Target, a DUF736 family protein: MATIGTFTSTESGFTGSIRTLALNVKARIVRVETPSDKGPHFRIYAGSVELGAAWQKRSSESDRDYLSVKLDDPSFPAPIYATLAEVDGEEGLQLIWSRPNRD

Starting nanobody (VHH): QVQLQESGGGLVQAGGSLRLSCAASGSIAGFLSMTWYRQAPGKQREWVATMFSGGSTNYASSVEGRFTLSRDNAKNTVYLQMNSLKPEDTAVYYCNLLRGGDSYWGQGTQVTVSS

Predicted complex (target, then binder):
Amino acid sequence: MATIGTFTSTESGFTGSIRTLALNVKARIVRVETPSDKGPHFRIYAGSVELGAAWQKRSSESDRDYLSVKLDDPSFPAPIYATLAEVDGEEGLQLIWSRPNRD
Amino acid sequence: QVQLQESGGGLVQAGGSLRLSCAASGSIAGFLSMTWYRQAPGKQREWVATMFSGGSTNYASSVEGRFTLSRDNAKNTVYLQMNSLKPEDTAVYYCNLLRGGDSYWGQGTQVTVSS
């Protein structure tokens, strides 16, 4: 696991940065006012480009809410999955990368 | 299901102080965020300040240094302490809770700052 970004609140949701070897962008996580049952709760933008989406979930282990984040762009070889969550001792929300588990 | 109720608004002279409360009818443990917004007549809703469940906070630049968030976990309540109030702070103040995949809003409390 690795922290690949940090985010703070804005009037439309959250704002922050995403940094990996391939990404170095400012990003906005924007709340969807009336999400569909299966649709995302948030959409993620870098400038005018829609970079991804997020779903609000609750951890059964910690009993705390987090965002399940998916970033996807035609330039990516595969989607990037991450969790946006509060980390004890850190300010704001941390974007934590996890490689998908395949058996 | 959670209901939110704002209170503590009123009429105050410029330079004065008010403390707003956002009380939840049930547990708010583990929430993603609790946020204050405000809306003046004829204007778009404006973000004011946010508290995350672990206690970290951030503020709009227009209120930073004058407004302070705090909470009482036993009462499921978040407070907005507003000091050095200005006429431009006049608005209806709303609290919003993001918890359990849902977004909850209060009905709002009026703050009026006279010069």

In the starting model, CDR1 and CDR3 met the target around Gln56, Arg58 and Asp65. CDR2 lay against target Phe14, Glu86, Gly92 and Leu93, while the framework reached target Ser9 to Glu11 and Glu33. Numbering runs sequentially along each chain, without an antibody scheme. All structures and binding outcomes here were predicted by computer, and none was measured.

Phe52Trp ranked lower than the starting design, which remained the baseline. In CDR2, Phe52 had nestled against target Phe14, Glu86, Gly92 and Leu93. The tryptophan candidate could not be placed reliably, so it is only an inference that its larger ring was too bulky.

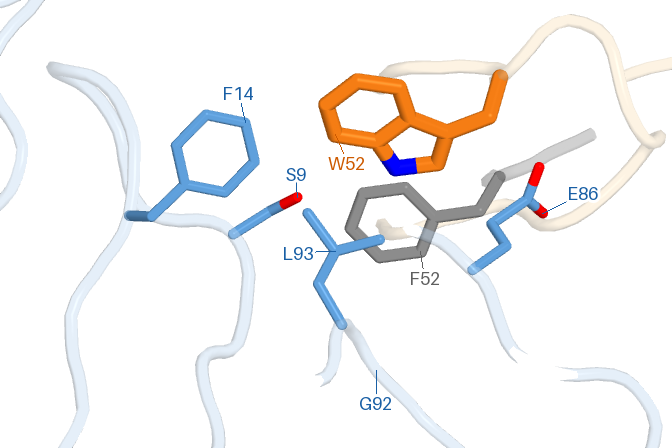
Phe52Trp, with the old side chain in gray, the new one in orange and target residues, including Phe14, Glu86 and Leu93, in blue. Throughout, dashed lines are the polar contacts of just the one model drawn; only those that persist from model to model count as bonds in the text.

Leu32Asn + Asn58Ser was predicted to be harmful. Leu32 in CDR1 had rested on target Gln56, Asp65 and Leu67, whereas Asn58 in CDR2 only grazed target Thr8 and Ser9. Lost hydrophobic packing at 32 is plausible, but the pose was uncertain and the mutations were not separated.

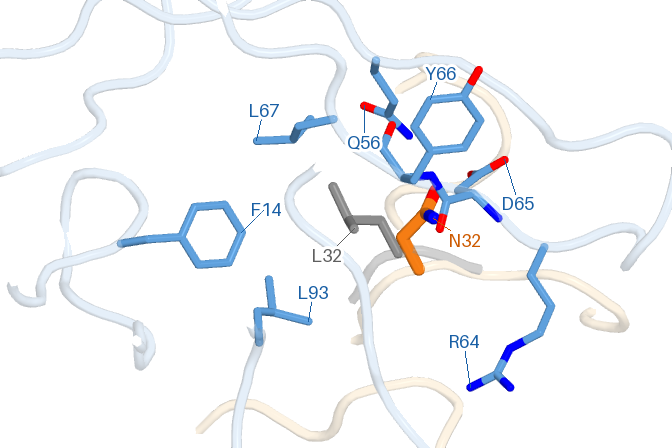
Leu32Asn overlaid on the baseline pose, near target Gln56, Asp65 and Leu67.

Leu32Ile + Gly101Ala was expected to be a weaker binder. Isoleucine keeps position 32 hydrophobic but branches nearer the backbone, and alanine adds a methyl where CDR3 skimmed target His41, Gln56 and Asp65. Either might have disturbed the fit, and no dependable structure showed which.

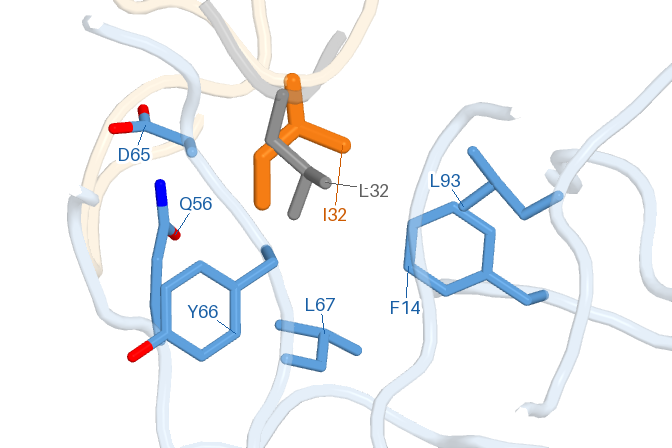
Leu32Ile beside target Gln56, Asp65 and Leu67.

Ala29Ser + Asp102Thr ranked far higher and became the baseline. In CDR1, position 29 kept its backbone hydrogen bond to target Arg58. In CDR3, Asp102 had hardly reached target Gln56, but Thr102 bonded to it through the backbone, and binder Gly101 gained a backbone bond to target Asp65. Binder Leu32 lost its packing on target Gln56, and binder Ser103 its bond to target Arg31. A better seated CDR3 may explain the gain, though neither mutation was tested alone.

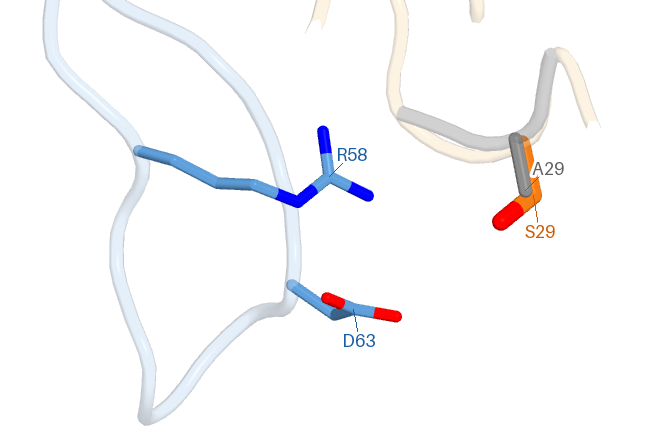
Ala29Ser with target Arg58 and Asp63.

Gly54Lys had a positive predicted effect and was kept. This CDR2 position retained its backbone hydrogen bond to target Glu86, while the new side chain lay along target Arg64, Glu86 and Asp88 and formed a salt bridge with Asp88. Binder Ser53 also gained a hydrogen bond to target Arg64. These additions apparently outweighed placing a positive charge near that arginine.

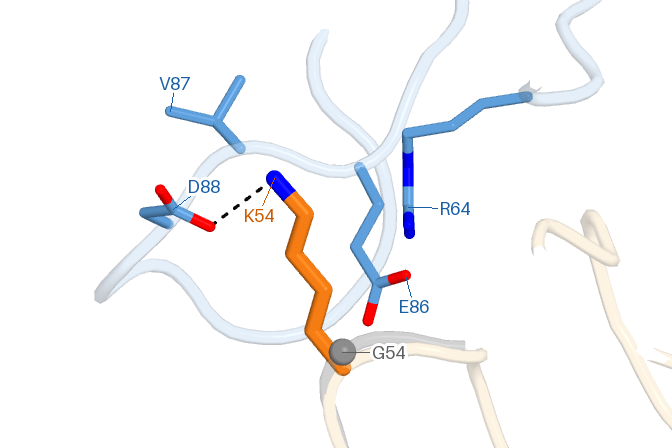
Gly54Lys among target Arg64, Glu86 and Asp88.

Gly30Arg + Ser56Glu ranked far lower. The backbone of Gly30 in CDR1 had bonded to target Arg58 and Asp65, and Ser56 in CDR2 had touched target Glu91 and bonded to the target Gly92 backbone. Each new charge could have met a like one, but with no trustworthy pose, repulsion remains a guess.

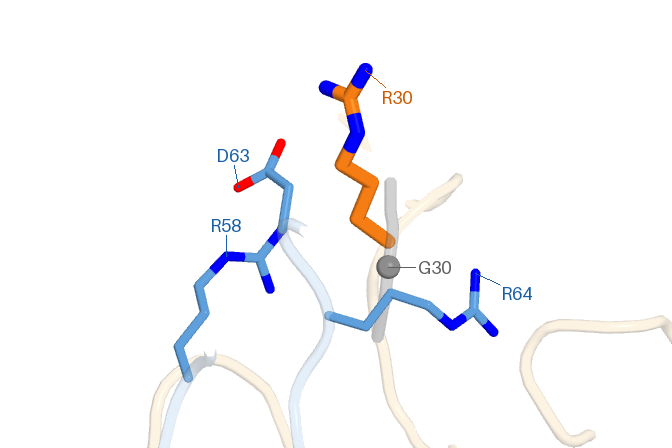
Gly30Arg superimposed on the baseline pose, with target Arg58, Asp63 and Arg64.

Phe52Tyr + Arg99Tyr was predicted to be helpful, and both mutations were carried forward. Tyr52 still contacted target Glu86, Gly92 and Leu93, trading packing on target Phe14 for hydrogen bonds to the side chain and backbone of target Ser9. In CDR3, Tyr99 leaned on target Arg58 as arginine had, without the like charge. Binder Asn58 gained packing on target Thr8, while binder Gly30 lost its bond to target Arg58. The added hydroxyl at 52, the relieved repulsion or both could be responsible.

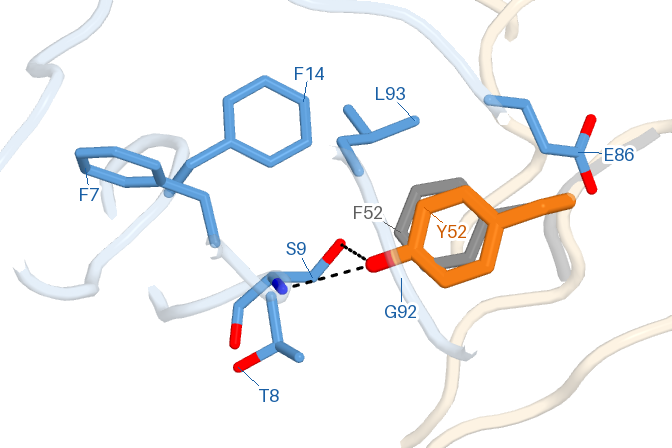
Phe52Tyr with target Ser9, Phe14, Glu86 and Leu93.

For Gly30Ile + Phe31Ile, the predicted effect was strongly negative. Gly30 had paired backbone to backbone with target Asp65, while Phe31 only brushed target Arg58 and Asp65. No reliable complex emerged; perhaps this CDR1 turn needed glycine's small size or flexibility.

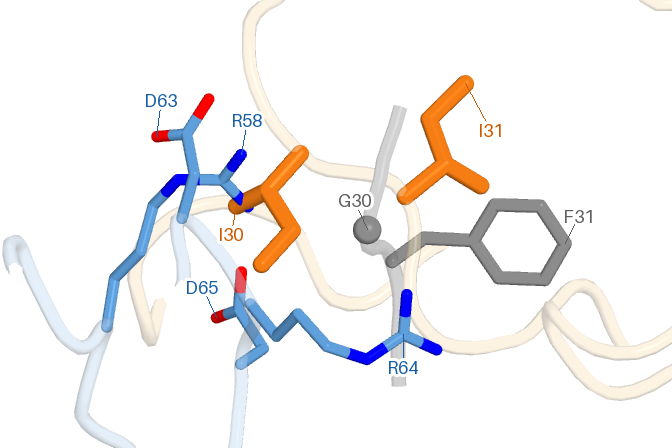
Gly30Ile + Phe31Ile overlaid on the baseline pose, near target Arg58 and Asp65.

Ser56Pro was expected to be a much weaker binder. By then Ser56 made only glancing contact with target Glu86 and Glu90 to Gly92, which does not explain such a drop. Proline may have distorted the CDR2 backbone, although its pose was unresolved.

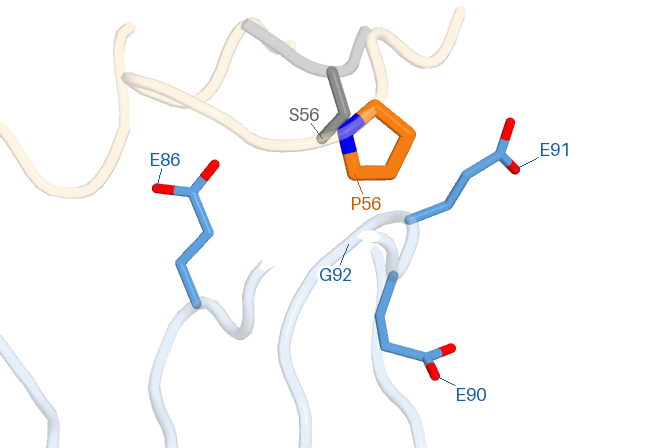
Ser56Pro placed on the baseline pose, beside target Glu86, Glu90, Glu91 and Gly92.

Tyr99Lys was predicted to be very harmful. It replaced the ring resting on target Arg58 with a positive charge and left no convincing pose. Repulsion may have contributed, but arginine had been accommodated here earlier, so charge alone is an incomplete explanation.

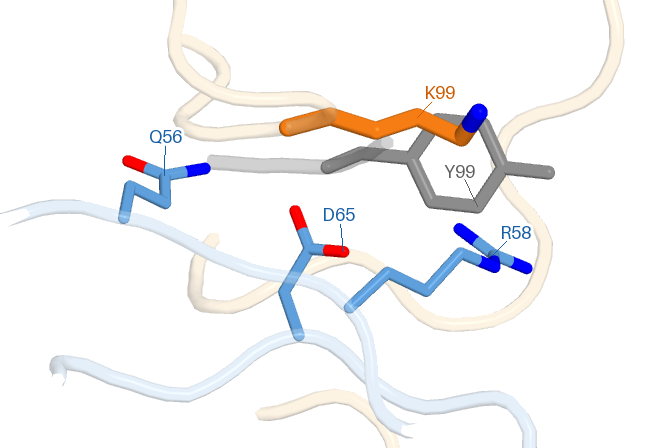
Tyr99Lys with target Gln56, Arg58 and Asp65.

Lys54Gly ranked about level with the baseline, and lysine stayed. The reversion removed the side-chain packing, the salt bridge to target Asp88 and the bond from binder Ser53 to target Arg64, leaving the backbone bond to target Glu86. Those extras seemed dispensable in this background, and the contacts do not say why lysine had helped before.

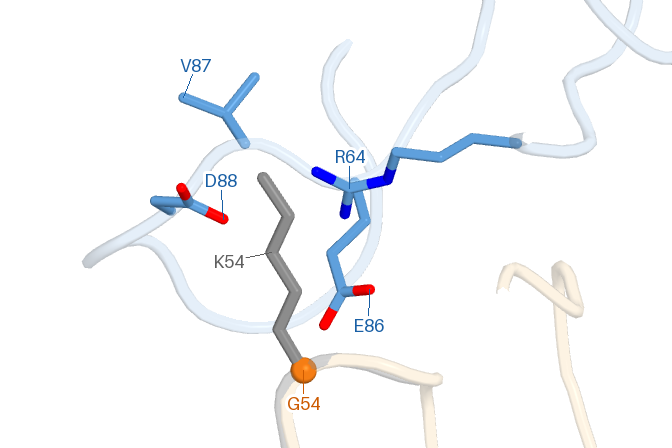
Lys54Gly near target Arg64, Glu86 and Asp88.

Lys54His ranked lower. Histidine kept the contacts with target Glu86 and bonded to the target Glu90 backbone, but gave up target Arg64 and Asp88. Binder Ser53 lost its bond to target Arg64, and binder Tyr52 its packing on target Glu86. Since glycine had managed without the salt bridge, the ring may have unsettled its neighbours.

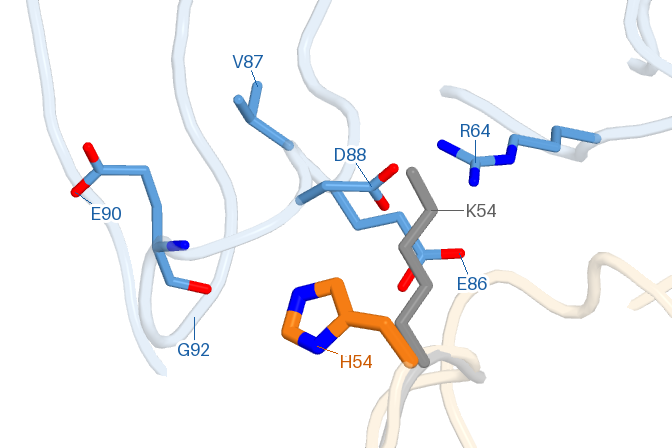
Lys54His with target Arg64, Glu86, Asp88 and Glu90.

Lys54Glu + Ser56Asn had a large negative predicted effect. Glu54 formed a salt bridge with target Arg64 but sat close to the acidic target Glu86 and Asp88. Asn56 bonded to the target Glu90 backbone, and binder Ser53 lost its bond to target Arg64. Repulsion among the carboxylates is a reasonable reading, though Asn56 may share the blame.

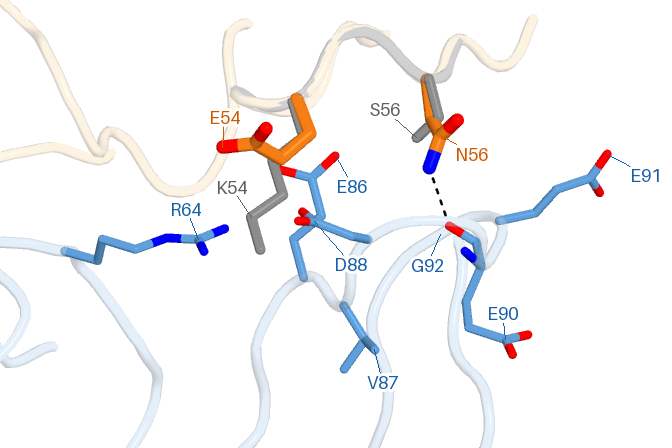
Lys54Glu + Ser56Asn beside target Arg64, Glu86, Asp88 and Glu90.

Tyr52Ile + Thr102Ile ranked far lower. Ile52 still touched target Glu86, Gly92 and Leu93 but could not hydrogen bond to target Ser9, while Ile102 preserved the backbone bond to target Gln56. Among other shifts, binder Leu32 exchanged target Tyr66 for Phe14, and binder Tyr37 left target Glu11. Losing the tyrosine's ring and hydroxyl is a likely cause, but it was not isolated.

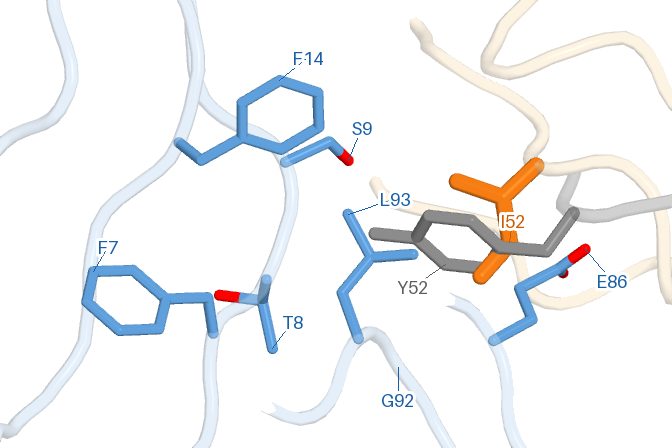
Tyr52Ile with target Ser9, Glu86, Gly92 and Leu93.

Asn58Glu was expected to be a stronger binder and became the baseline. Glutamate kept the packing on target Thr8 and added hydrogen bonds to the side chain and backbone of target Ser9, as binder Tyr52 gave up its bond to that backbone. Its greater length probably brought a good hydrogen bond acceptor within reach of the strand.

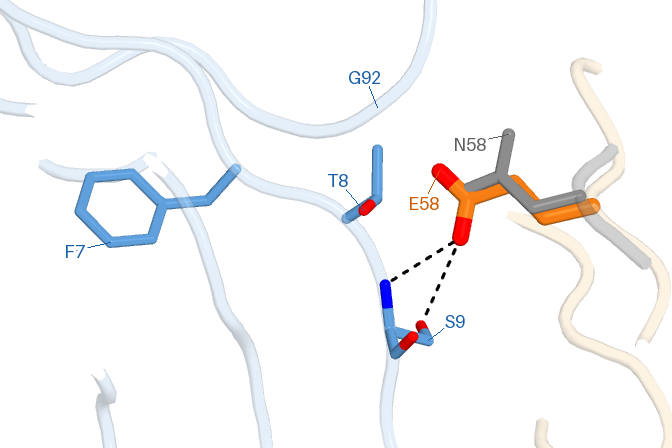
Asn58Glu alongside target Phe7, Thr8 and Ser9.

Gly101Tyr was predicted to be severely harmful. Gly101 had sat close enough to target Asp65 for a backbone hydrogen bond. The candidate could not be positioned with confidence, possibly because this part of CDR3 had no room for a ring.

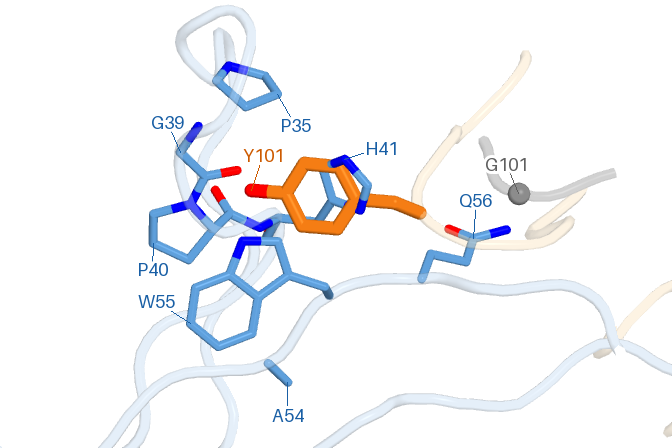
Gly101Tyr overlaid on the baseline pose, near target His41, Trp55 and Gln56.

Lys54Arg was predicted to be harmless but no improvement, so lysine remained. Arginine reproduced its contacts, including the backbone bond to target Glu86 and the salt bridge with target Asp88, as suits another long, positive side chain.

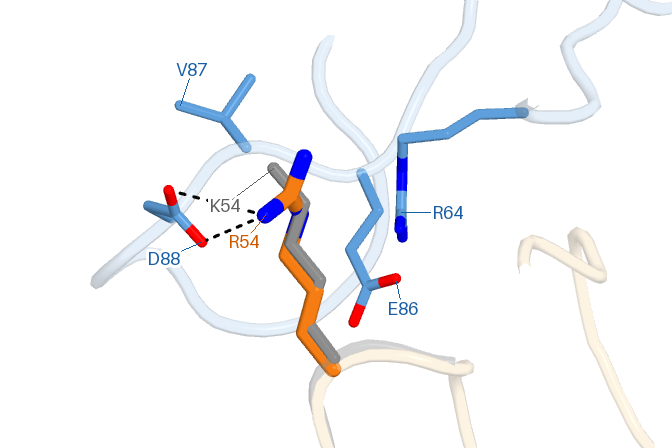
Lys54Arg among target Arg64, Glu86 and Asp88.

The best design carried Ala29Ser + Phe52Tyr + Gly54Lys + Asn58Glu + Arg99Tyr + Asp102Thr. It ranked far higher than the start and had a confidently predicted interface.

Final sequence: QVQLQESGGGLVQAGGSLRLSCAASGSISGFLSMTWYRQAPGKQREWVATMYSKGSTEYASSVEGRFTLSRDNAKNTVYLQMNSLKPEDTAVYYCNLLYGGTSYWGQGTQVTVSS

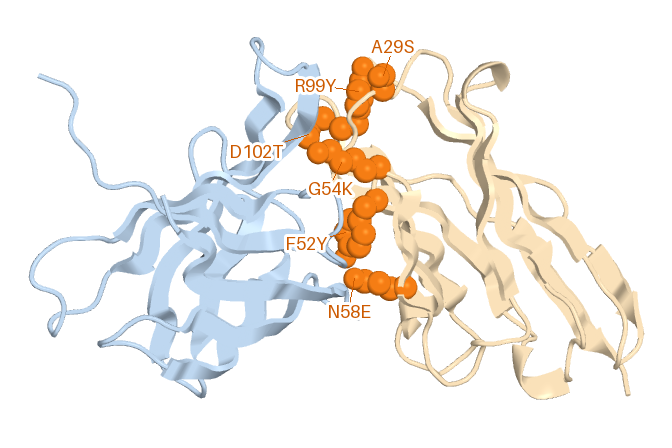
The whole final complex, with the target in pale blue, the binder in pale orange and side chains that differ from the start as orange spheres.

For this target, the predictions favor a CDR2 that hydrogen bonds to target Ser9, using Glu58 and Tyr52, with the tyrosine also covering target Glu86, Gly92 and Leu93. Binder Leu32 supplies hydrophobic packing around target Leu67, and framework Tyr37 and Trp47 cover target Ser9 to Glu11. Along target Gln56, Arg58 and Asp65, the models favor backbone bonds from binder Ser29, Gly30, Gly100, Gly101 and Thr102, with an uncharged ring at 99. Ser29 and Thr102 were introduced only as a pair, as were Tyr52 and Tyr99. Binder position 54 accepts lysine, arginine or, in the later background, glycine.

The predictions argue against tryptophan at binder position 52, histidine at 54, proline at 56, lysine at 99 and a bulky ring at 101. With less certainty, because the mutations came in pairs, they also disfavor replacing Gly30 or Leu32, isoleucine at 52 and an acid at 54.